Client: The target is a DUF922 domain-containing protein from Lutibacter: MSHGNIINKDSIIEWDENQKLTWSDFLDKPDENDSVGDALTSYKIEIVPSNVVVDENDRIQNFRNLTVKANFYKYHSWYIENTDDLLEHEQLHFDIAELFARKMRKEFIKMQNDNESKFDIYSNCYSRLWKECRIMQQQYDYETSHGREKAMNQKWFDKIRSEINKLNEYR

The starting design is a 68-residue minibinder: ESIEALLEELEEIDPEDEDAKMEEAQKIHRAALERIRESGGEEATRELSAAIFAAMSMYSEPYTTRRR

Predicted starting complex, target first:
């Protein structure tokens, strides 16, 4: 039961400051046509825990239990090239997902402290920050030519590390 | 139309088509809420709620392209 609320721990890696991805975590079969790319990182920002309920008034019971996790999906991620530089680039895509998971946690905690239980307030917050995550992911690839511009890539590494650390209380 | 089938349909939508994914998630939310109102059972409400939150979670597959 891979959806519904049970996450198969063998299929995902939760983001962890102390454990970086390795190429052995990319278990999908690559597209042998190189027009697709050199590597693909599949991630979700998932709503957890999954045991909260939406009642008949579209309000979330146990809404204080809502949080999110940035999860890397091993069987949807692949590589054709296995250089260290490419792995660092793929890792930063996952780091950006964690940055936005922390931003979501911060907003969720604020709304939980305000005693907010309406489903759409959480859904709208999630959707907004998800879109911001996607914009930043695209900007990262654009500014670094997919990690090939090393000076700009280093600036991005430093920026994202700094932003994640500013949100350490939301880890 | 089981909730499991609706979630499988959502998972098959092109990850780059976020509008289609959000529209399908809203459809799942509305369908689940209607059934919660009709059913009233605690187990059904838990299962339908799980589908709502699963459909809410978004996913992305950025990839590195190389031009020759």
């Amino acid at each position: 039961m891979s959806h519904g609320n049970i996450i198969n721990k063998d299929s995902i890696i939760e983001w962890d400051e102390n454990q970086k991805l390795t190429w052995s975590d990319f278990l999908d079969k690559p597209d042998e046509n190189d027009s697709v790319g050199d590597a693909l990182t599949s991630y979700k920002i998932e709503i957890v825990p999954s045991n909260v309920v939406v009642d008949e008034n579209d309000r979330i019971q146990n809404f204080r239990n809502l949080t999110v996790k940035a999860n890397f999906y091993k069987y949807h991620s692949w590589y054709i090239e296995n250089t260290d530089d490419l792995l660092e680039h793929e890792q930063l895509h996952f780091d950006i997902a964690e940055l936005f998971a922390r931003k979501m946690r911060k907003e969720f905690i604020k709304m939980q402290n305000d005693n907010e239980s309406k489903f759409d307030i959480y859904s709208n917050c999630y959707s907004r920050l998800w879109k911001e995550c996607r914009i930043m992911q695209q900007q990262y690839d654009y500014e670094t030519s997919h990690g090939r511009e090393k000076a700009m890539n280093q600036k991005w590494f430093d920026k994202i590390r700094s932003e994640i650390n500013k949100l350490n209380e939301y880890r | 139309e089981s909730i499991e089938a609706l979630l499988e349909e959502l998972e098959e939508i092109d990850p780059e088509d976020e509008d289609a994914k959000m529209e399908e998630a809203q459809k799942i939310h509305r369908a689940a809420l209607e059934r919660i109102r009709e059913s009233g059972g605690e187990e059904a409400t838990r299962e339908l709620s799980a589908a709502i939150f699963a459909a809410m979670s978004m996913y992305s597959e950025p990839y590195t392209t190389r031009r020759r």

Where does it sit?

Consultant: Binder helices 2 and 3 cover a greasy target patch around Ile47, Val54 and Phe119, reaching toward Tyr126 and Trp130. The binder's tail pairs with the target strand running from Asp38 to Ile45. All structures and outcomes here are predicted, not measured. Each candidate mutates the running best, initially the starting design, and replaces it only by improving on it.

Client: Do leucine 33 to tyrosine, methionine 58 to leucine and glutamate 61 to leucine make a weaker binder?

Consultant: Yes, a much weaker one is predicted. The original residues touch target Glu56 and Asp58, Tyr126 and Trp130, and Leu40 and Ser42, respectively. The candidate has no reliable placement, so contacts cannot identify the cause.

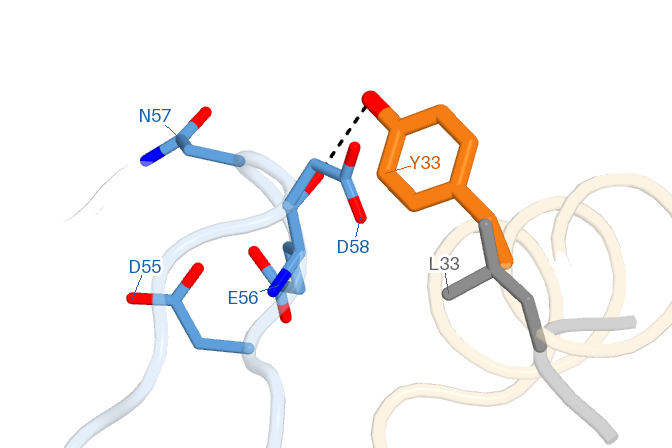
Leucine 33 to tyrosine near target Glu56 and Asp58, with old side chains gray, new ones orange and target residues blue. In every panel, a dashed line is a polar contact in that particular model; some don't hold up in repeat predictions, and the text doesn't count them.

Client: Could tyrosine 59 to threonine, serine 60 to glutamate and tyrosine 63 to tryptophan tighten the hold?

Consultant: No, the predicted hold is far looser. Binder residue 59 nearly lets go of target Lys44, and residue 60 loses its backbone pairing with target Tyr43. Trp63 leaves target Val36 and Leu40 for Thr41 and His93, suggesting a displaced strand.

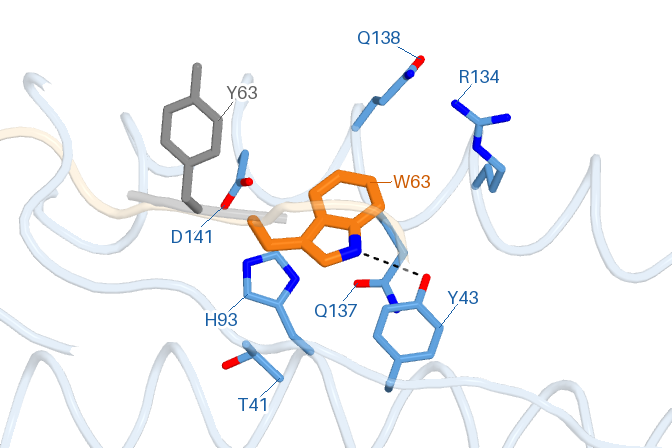
Tyrosine 63 to tryptophan near target Thr41, Tyr43 and His93.

Client: Assume glutamate 4 to aspartate, arginine 46 to tyrosine and methionine 58 to isoleucine. Is binding predicted to drop?

Consultant: Yes, sharply. Binder residue 4 is peripheral, and Tyr46 gains target Asn51. But Ile58 keeps only target Trp130, losing backbone hydrogen bonds to Ile45 and Tyr126. Helix 3 also loses contacts with target Val54 and Ile47, which may contribute.

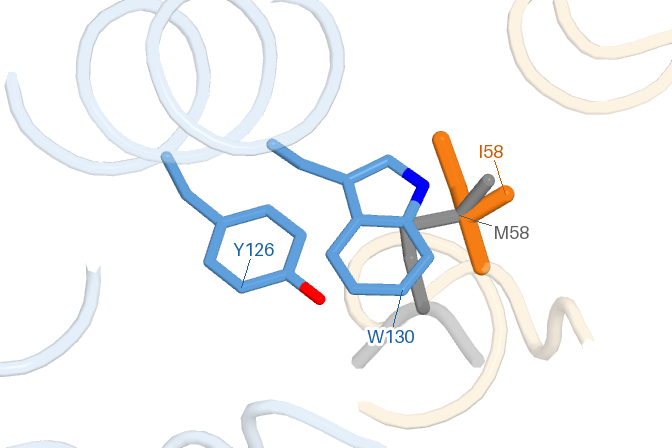
Methionine 58 to isoleucine near target Tyr126 and Trp130.

Client: Do serine 57 to asparagine, proline 62 to glycine and threonine 64 to glutamate compromise binding?

Consultant: No, they are a predicted improvement and become the running best. Binder Asn57 adds a hydrogen bond to target Tyr126, and the strand slides by two residues. Gly62, with a backbone NH that proline lacks, pairs with target Tyr43. Glu64 takes over proline's pairing with target Thr41 and forms a salt bridge with Arg134. Binder Arg66 inherits threonine's place at target Asp38 and Ala39. No single mutation can claim the gain.

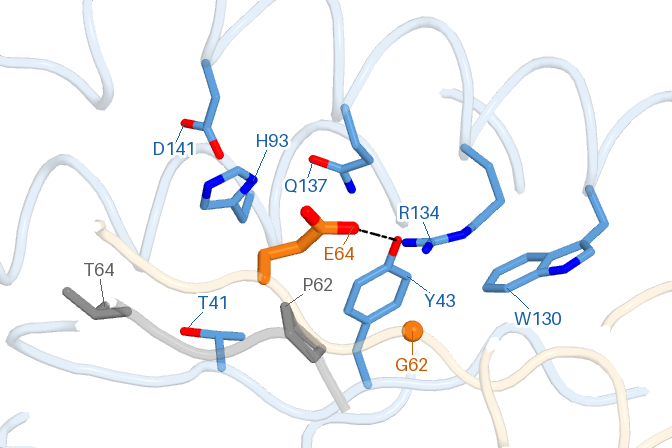
Threonine 64 to glutamate and proline 62 to glycine near target Thr41, Tyr43 and Arg134, with the old binder superposed on the new pose.

Client: Is binding impaired by asparagine 57 to threonine, arginine 67 to lysine and arginine 68 to lysine?

Consultant: Yes, in the prediction. Binder Thr57 loses hydrogen bonds to target Ile47 and Tyr126, perhaps for lack of reach. Lys67 keeps arginine's contacts, while Lys68 loses its backbone pairing with target Val36 and its salt bridge with Asp38.

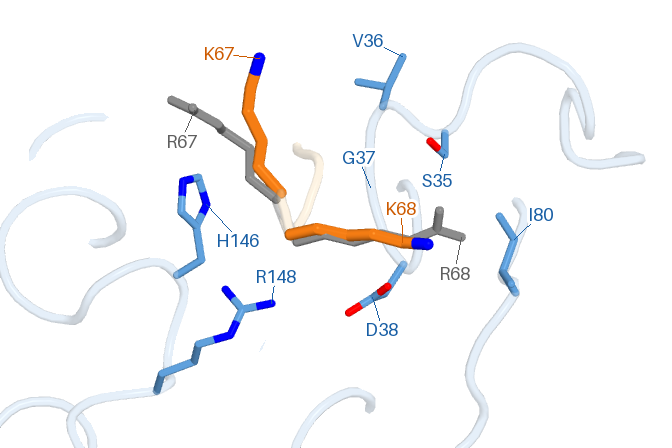
Arginines 67 and 68 to lysine near target Val36, Asp38 and His146.

Client: How do leucine 33 to phenylalanine, methionine 58 to arginine and arginine 66 to methionine affect recognition?

Consultant: Predicted recognition suffers. Binder Phe33 still meets target Glu56 and Asp58, but neighbouring Arg37 loses its hydrogen bond to Glu56. Residue 58, already marginal, now makes no lasting contact. Met66 keeps the strand pairing but loses the salt bridge to target Asp85 and a hydrogen bond to His146.

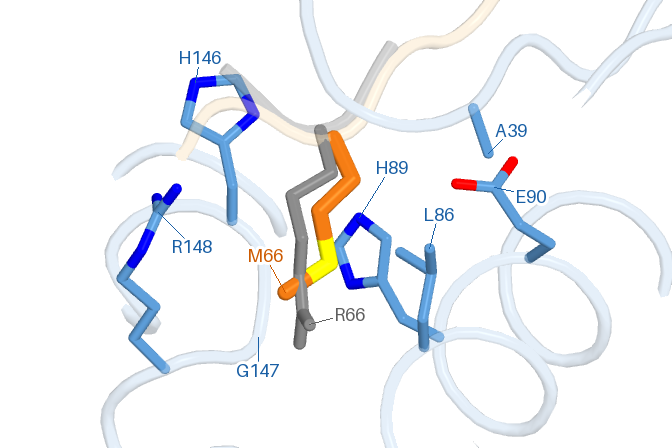
Arginine 66 to methionine near target Leu86, His89 and His146.

Client: Would glycine 62 to alanine, glutamate 64 to aspartate and arginine 67 to alanine weaken the binder?

Consultant: Not weaker, just equivalent in the model. Binder Ala62 adds packing on target Tyr43 and Trp130, Asp64 loses target Arg134 and Gln137, and Ala67 loses a hydrogen bond to target Arg148. Backbone pairing survives at 62 and 64, which may matter more.

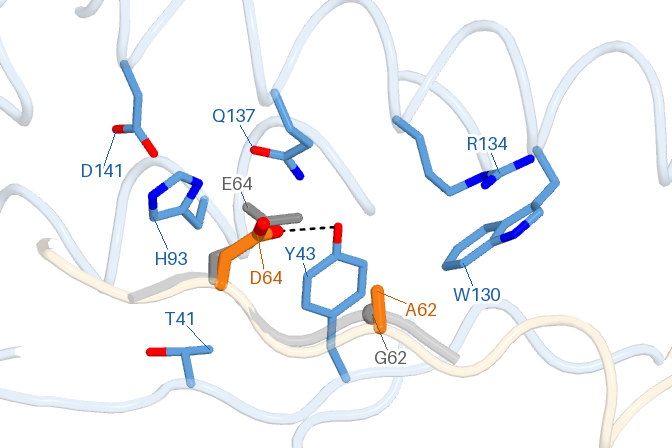
Glutamate 64 to aspartate and glycine 62 to alanine near target Tyr43, Trp130 and Arg134.

Client: Could glutamate 64 to aspartate, arginine 66 to tyrosine and arginine 68 to lysine give a tighter hold?

Consultant: No, the predicted hold stays similar. Here binder Asp64 does reach target Arg134. Tyr66 loses the bridge to target Asp85, but keeps the packing and removes a positive charge beside target Arg148, possibly a fair exchange. Lys68 switches its salt bridge from target Asp38 to Glu81.

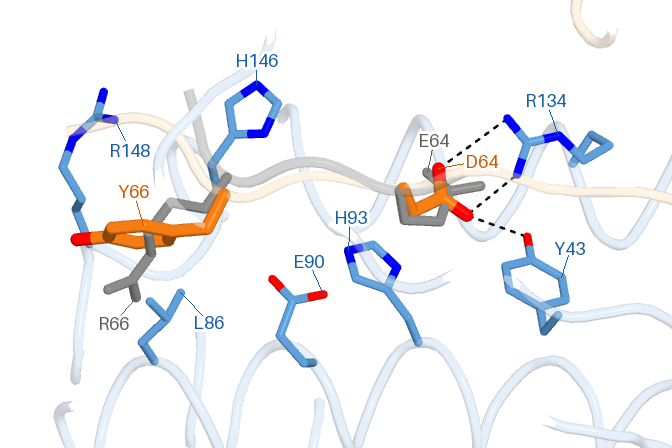
Arginine 66 to tyrosine and glutamate 64 to aspartate near target Leu86, Arg134 and Arg148.

Client: With isoleucine 52 to valine and tyrosine 63 to leucine, is binding expected to drop?

Consultant: No, it is predicted to stay level. Binder Val52 loses target Val54 but keeps Phe119, and Leu63 loses target Leu40 but keeps Ser42. Smaller hydrophobic side chains apparently suffice.

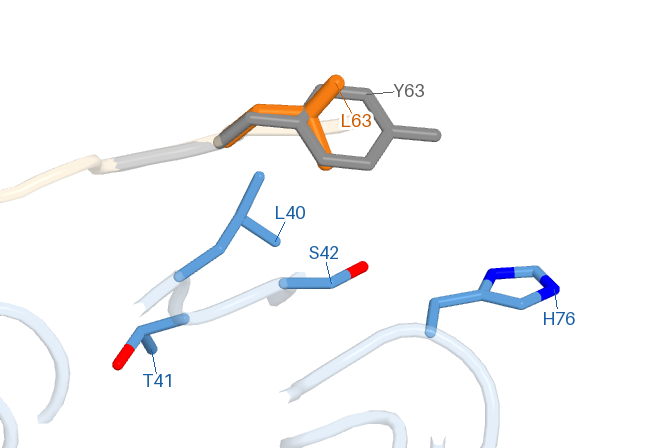
Tyrosine 63 to leucine near target Leu40 and Ser42.

Client: Do tyrosine 63 to phenylalanine and arginine 66 to tyrosine compromise binding?

Consultant: No, the prediction matches the running best. Binder Phe63 still lies against target Leu40 and Ser42, so the hydroxyl seems dispensable. Tyr66 again preserves the strand pairing and contact with target Leu86 and His146.

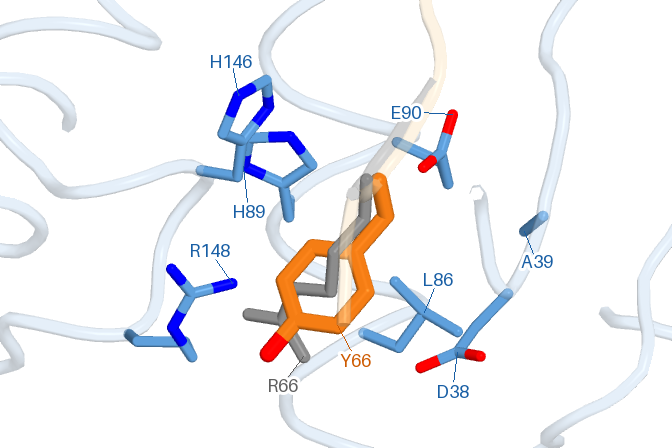
Arginine 66 to tyrosine near target Leu86, His89 and His146.

Client: Is binding impaired by leucine 33 to isoleucine, arginine 46 to lysine and isoleucine 52 to threonine?

Consultant: Yes, predicted binding is badly impaired, with no dependable pose to inspect. The original residues touch target Glu56 and Asp58, Val53, and Val54 and Phe119, respectively. Since similarly sized valine is tolerated at 52, threonine's polarity is a suspect, though unproven.

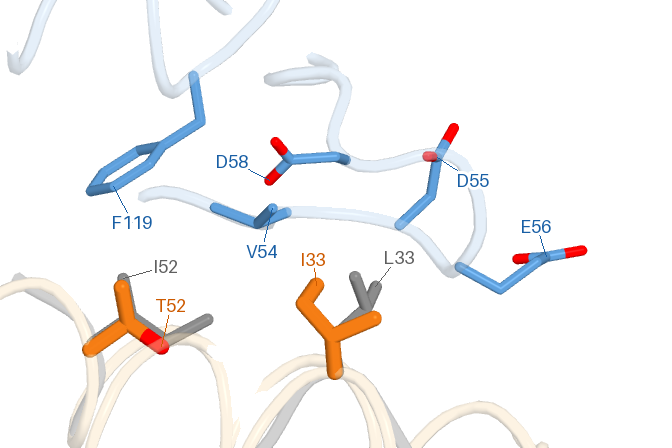
Leucine 33 to isoleucine and isoleucine 52 to threonine near target Val54, Glu56 and Phe119.

Client: What do tyrosine 59 to phenylalanine and threonine 65 to valine do for recognition?

Consultant: It looks essentially the same in the model. Binder Phe59 turns a glancing touch into packing on target Ser127, Trp130 and Lys131. Val65 adds target Leu40 and keeps its backbone bond to His146. The contacts don't explain why nothing is gained.

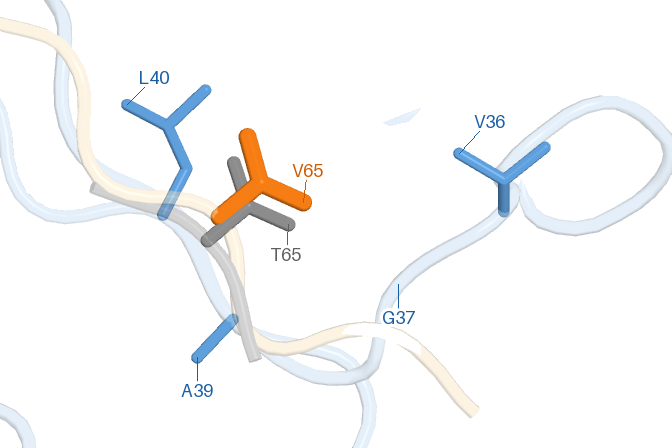
Threonine 65 to valine near target Val36 and Leu40.

Client: Do histidine 29 to asparagine, methionine 58 to glutamate and arginine 66 to tyrosine make a weaker binder?

Consultant: Yes, a weaker one is predicted. Binder Glu58 gains a salt bridge with target Lys44, but Asn29 loses the hydrogen bond to target Asp58 and only grazes Phe119, while helix 2's contacts rearrange. Tyr66 sits as in the candidates that tolerate it, so suspicion falls on the other two.

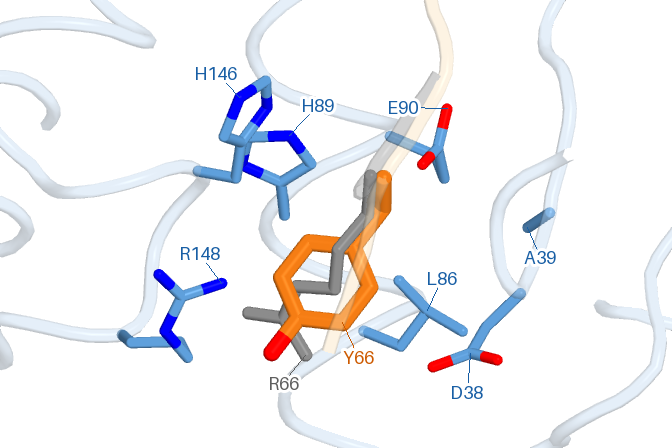
Arginine 66 to tyrosine near target Asp38, Leu86 and His146.

Client: Could leucine 33 to methionine, asparagine 57 to histidine and glutamate 64 to aspartate tighten the hold?

Consultant: No, the modelled hold is looser. Binder Met33 adds target Val54, but His57, like threonine, lacks the bond to target Tyr126, and Phe53 loses target Pro49 and Leu66. Asp64 packs less than glutamate but is tolerated elsewhere, making it a less likely cause.

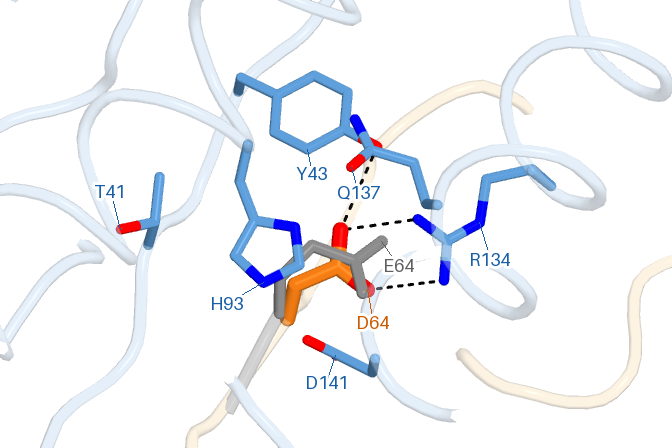
Glutamate 64 to aspartate near target Thr41, His93 and Arg134.

Client: Assume methionine 22 to isoleucine and arginine 67 to proline. Is binding predicted to drop?

Consultant: No, it is predicted to rise, making this the running best. Binder Ile22 packs against target Ser127 and Lys131, where methionine only brushes Ser127. Nearby, binder Glu18 gains target Trp130, and Asp19 bridges to target Lys131. Pro67 keeps arginine's contacts with target His146 and Arg148 and may stiffen the tail. Either mutation could be responsible.

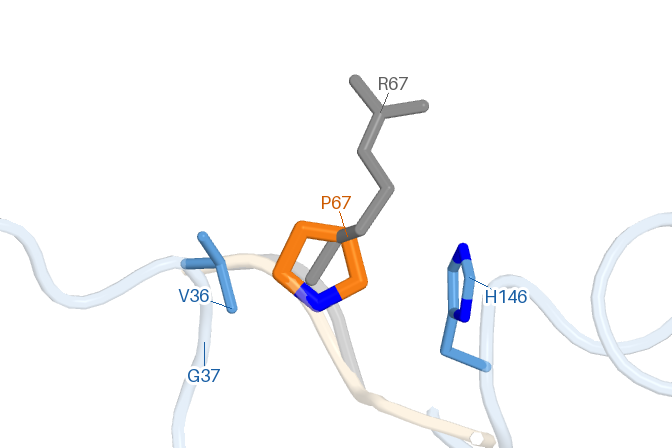
Arginine 67 to proline near target Val36, Gly37 and His146.

Client: Do isoleucine 52 to aspartate, arginine 66 to asparagine and arginine 68 to glutamine compromise binding?

Consultant: Yes, severely, by prediction. Binder Asp52 abandons target Val54 and Phe119, as might be expected of a charge facing a greasy surface. Asn66 loses its backbone pairing with target Asp38, and Gln68 loses the salt bridge there.

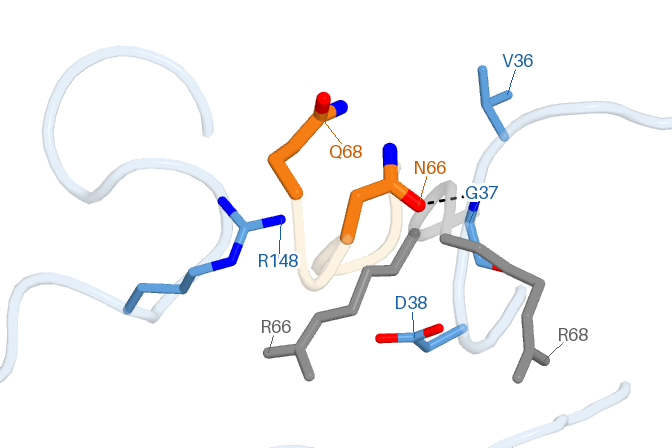
Arginine 66 to asparagine and arginine 68 to glutamine near target Asp38 and Arg148, with the old binder superposed on the new pose.

Client: Is binding impaired by glutamate 16 to arginine, threonine 45 to alanine and glycine 62 to phenylalanine?

Consultant: Yes, the model says so. Binder residue 16 makes no steady contact either way, and Ala45 nearly loses target Val53. Phe62 adds packing on target Tyr43, Trp130 and Arg134, but binder Ser60 loses its pairing with target Ile45. The ring may crowd a spot where alanine fits.

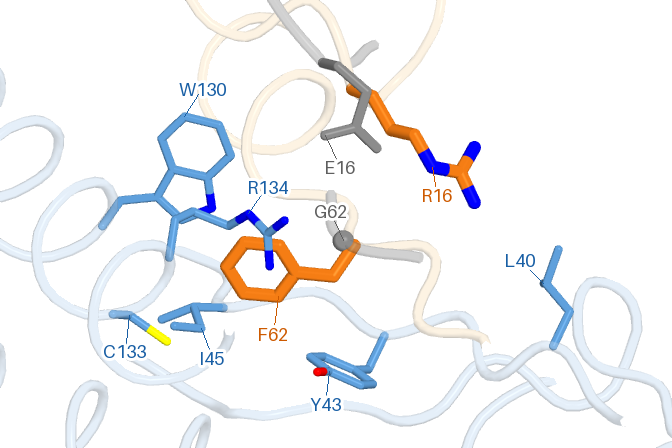
Glycine 62 to phenylalanine and glutamate 16 to arginine near target Tyr43, Trp130 and Arg134.

Client: How do glutamate 18 to lysine and phenylalanine 53 to tyrosine affect recognition?

Consultant: Predicted recognition suffers greatly. Binder Lys18 replaces a salt bridge to target Arg134 with a like-charge encounter. Tyr53 keeps target Ile47 but leaves Pro49, Val52, Val54, Leu66 and Phe119, perhaps because its hydroxyl resists burial. Either could be costly.

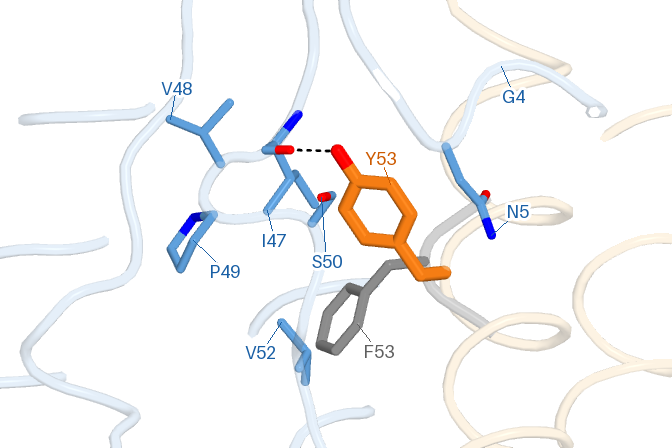
Phenylalanine 53 to tyrosine near target Ile47, Pro49 and Ser50.

Client: Would aspartate 19 to valine, leucine 33 to arginine and arginine 37 to tyrosine weaken the binder?

Consultant: Yes, it is predicted to be much weaker. Binder Arg33 gains a salt bridge with target Asp58 but leaves Glu56. Val19 loses the bridge to target Lys131, and Tyr37 loses the hydrogen bond to target Glu56's backbone. The new charge pair apparently cannot compensate.

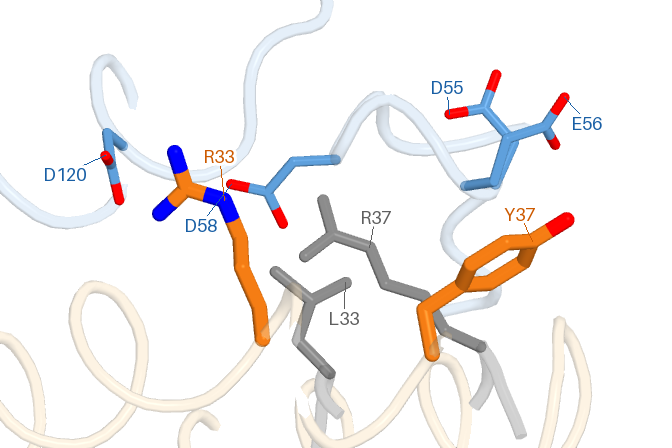
Leucine 33 to arginine and arginine 37 to tyrosine near target Glu56 and Asp58.

Client: Which design comes out best overall?

Consultant: The one carrying Ile22, Asn57, Gly62, Glu64 and Pro67, which has a confidently modelled interface and is predicted to bind far better than the start: ESIEALLEELEEIDPEDEDAKIEEAQKIHRAALERIRESGGEEATRELSAAIFAAMNMYSEGYETRPR

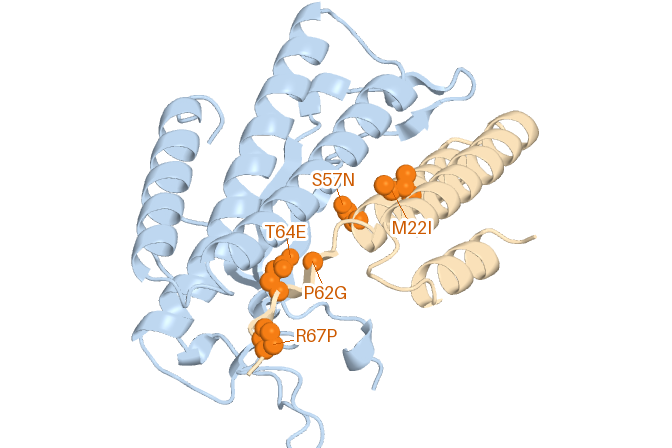
The final complex, with the target pale blue, the binder pale orange and side chains that differ from the start as orange spheres.

Client: So what does this target want?

Consultant: The predictions favor hydrophobic binder residues at 52, 53 and 56 against target Ile47, Val54 and Phe119, with Asn57 bonding to target Tyr126. They favor a paired strand with a small residue at 62, an acid at 64 and arginine or tyrosine at 66, followed by Pro67. Position 63 accepts several hydrophobic side chains. On helix 2, they favor acids at 18 and 19 facing target Arg134 and Lys131, Ile22 alongside, and His29, Leu33 and Arg37 against target Glu56 and Asp58.

Candidates fare worse with polar groups at 52 or 53, a positive charge at 18, bulk at 62 or any tested replacement of Leu33. Those mutations all arrive with others, so each warning is an inference.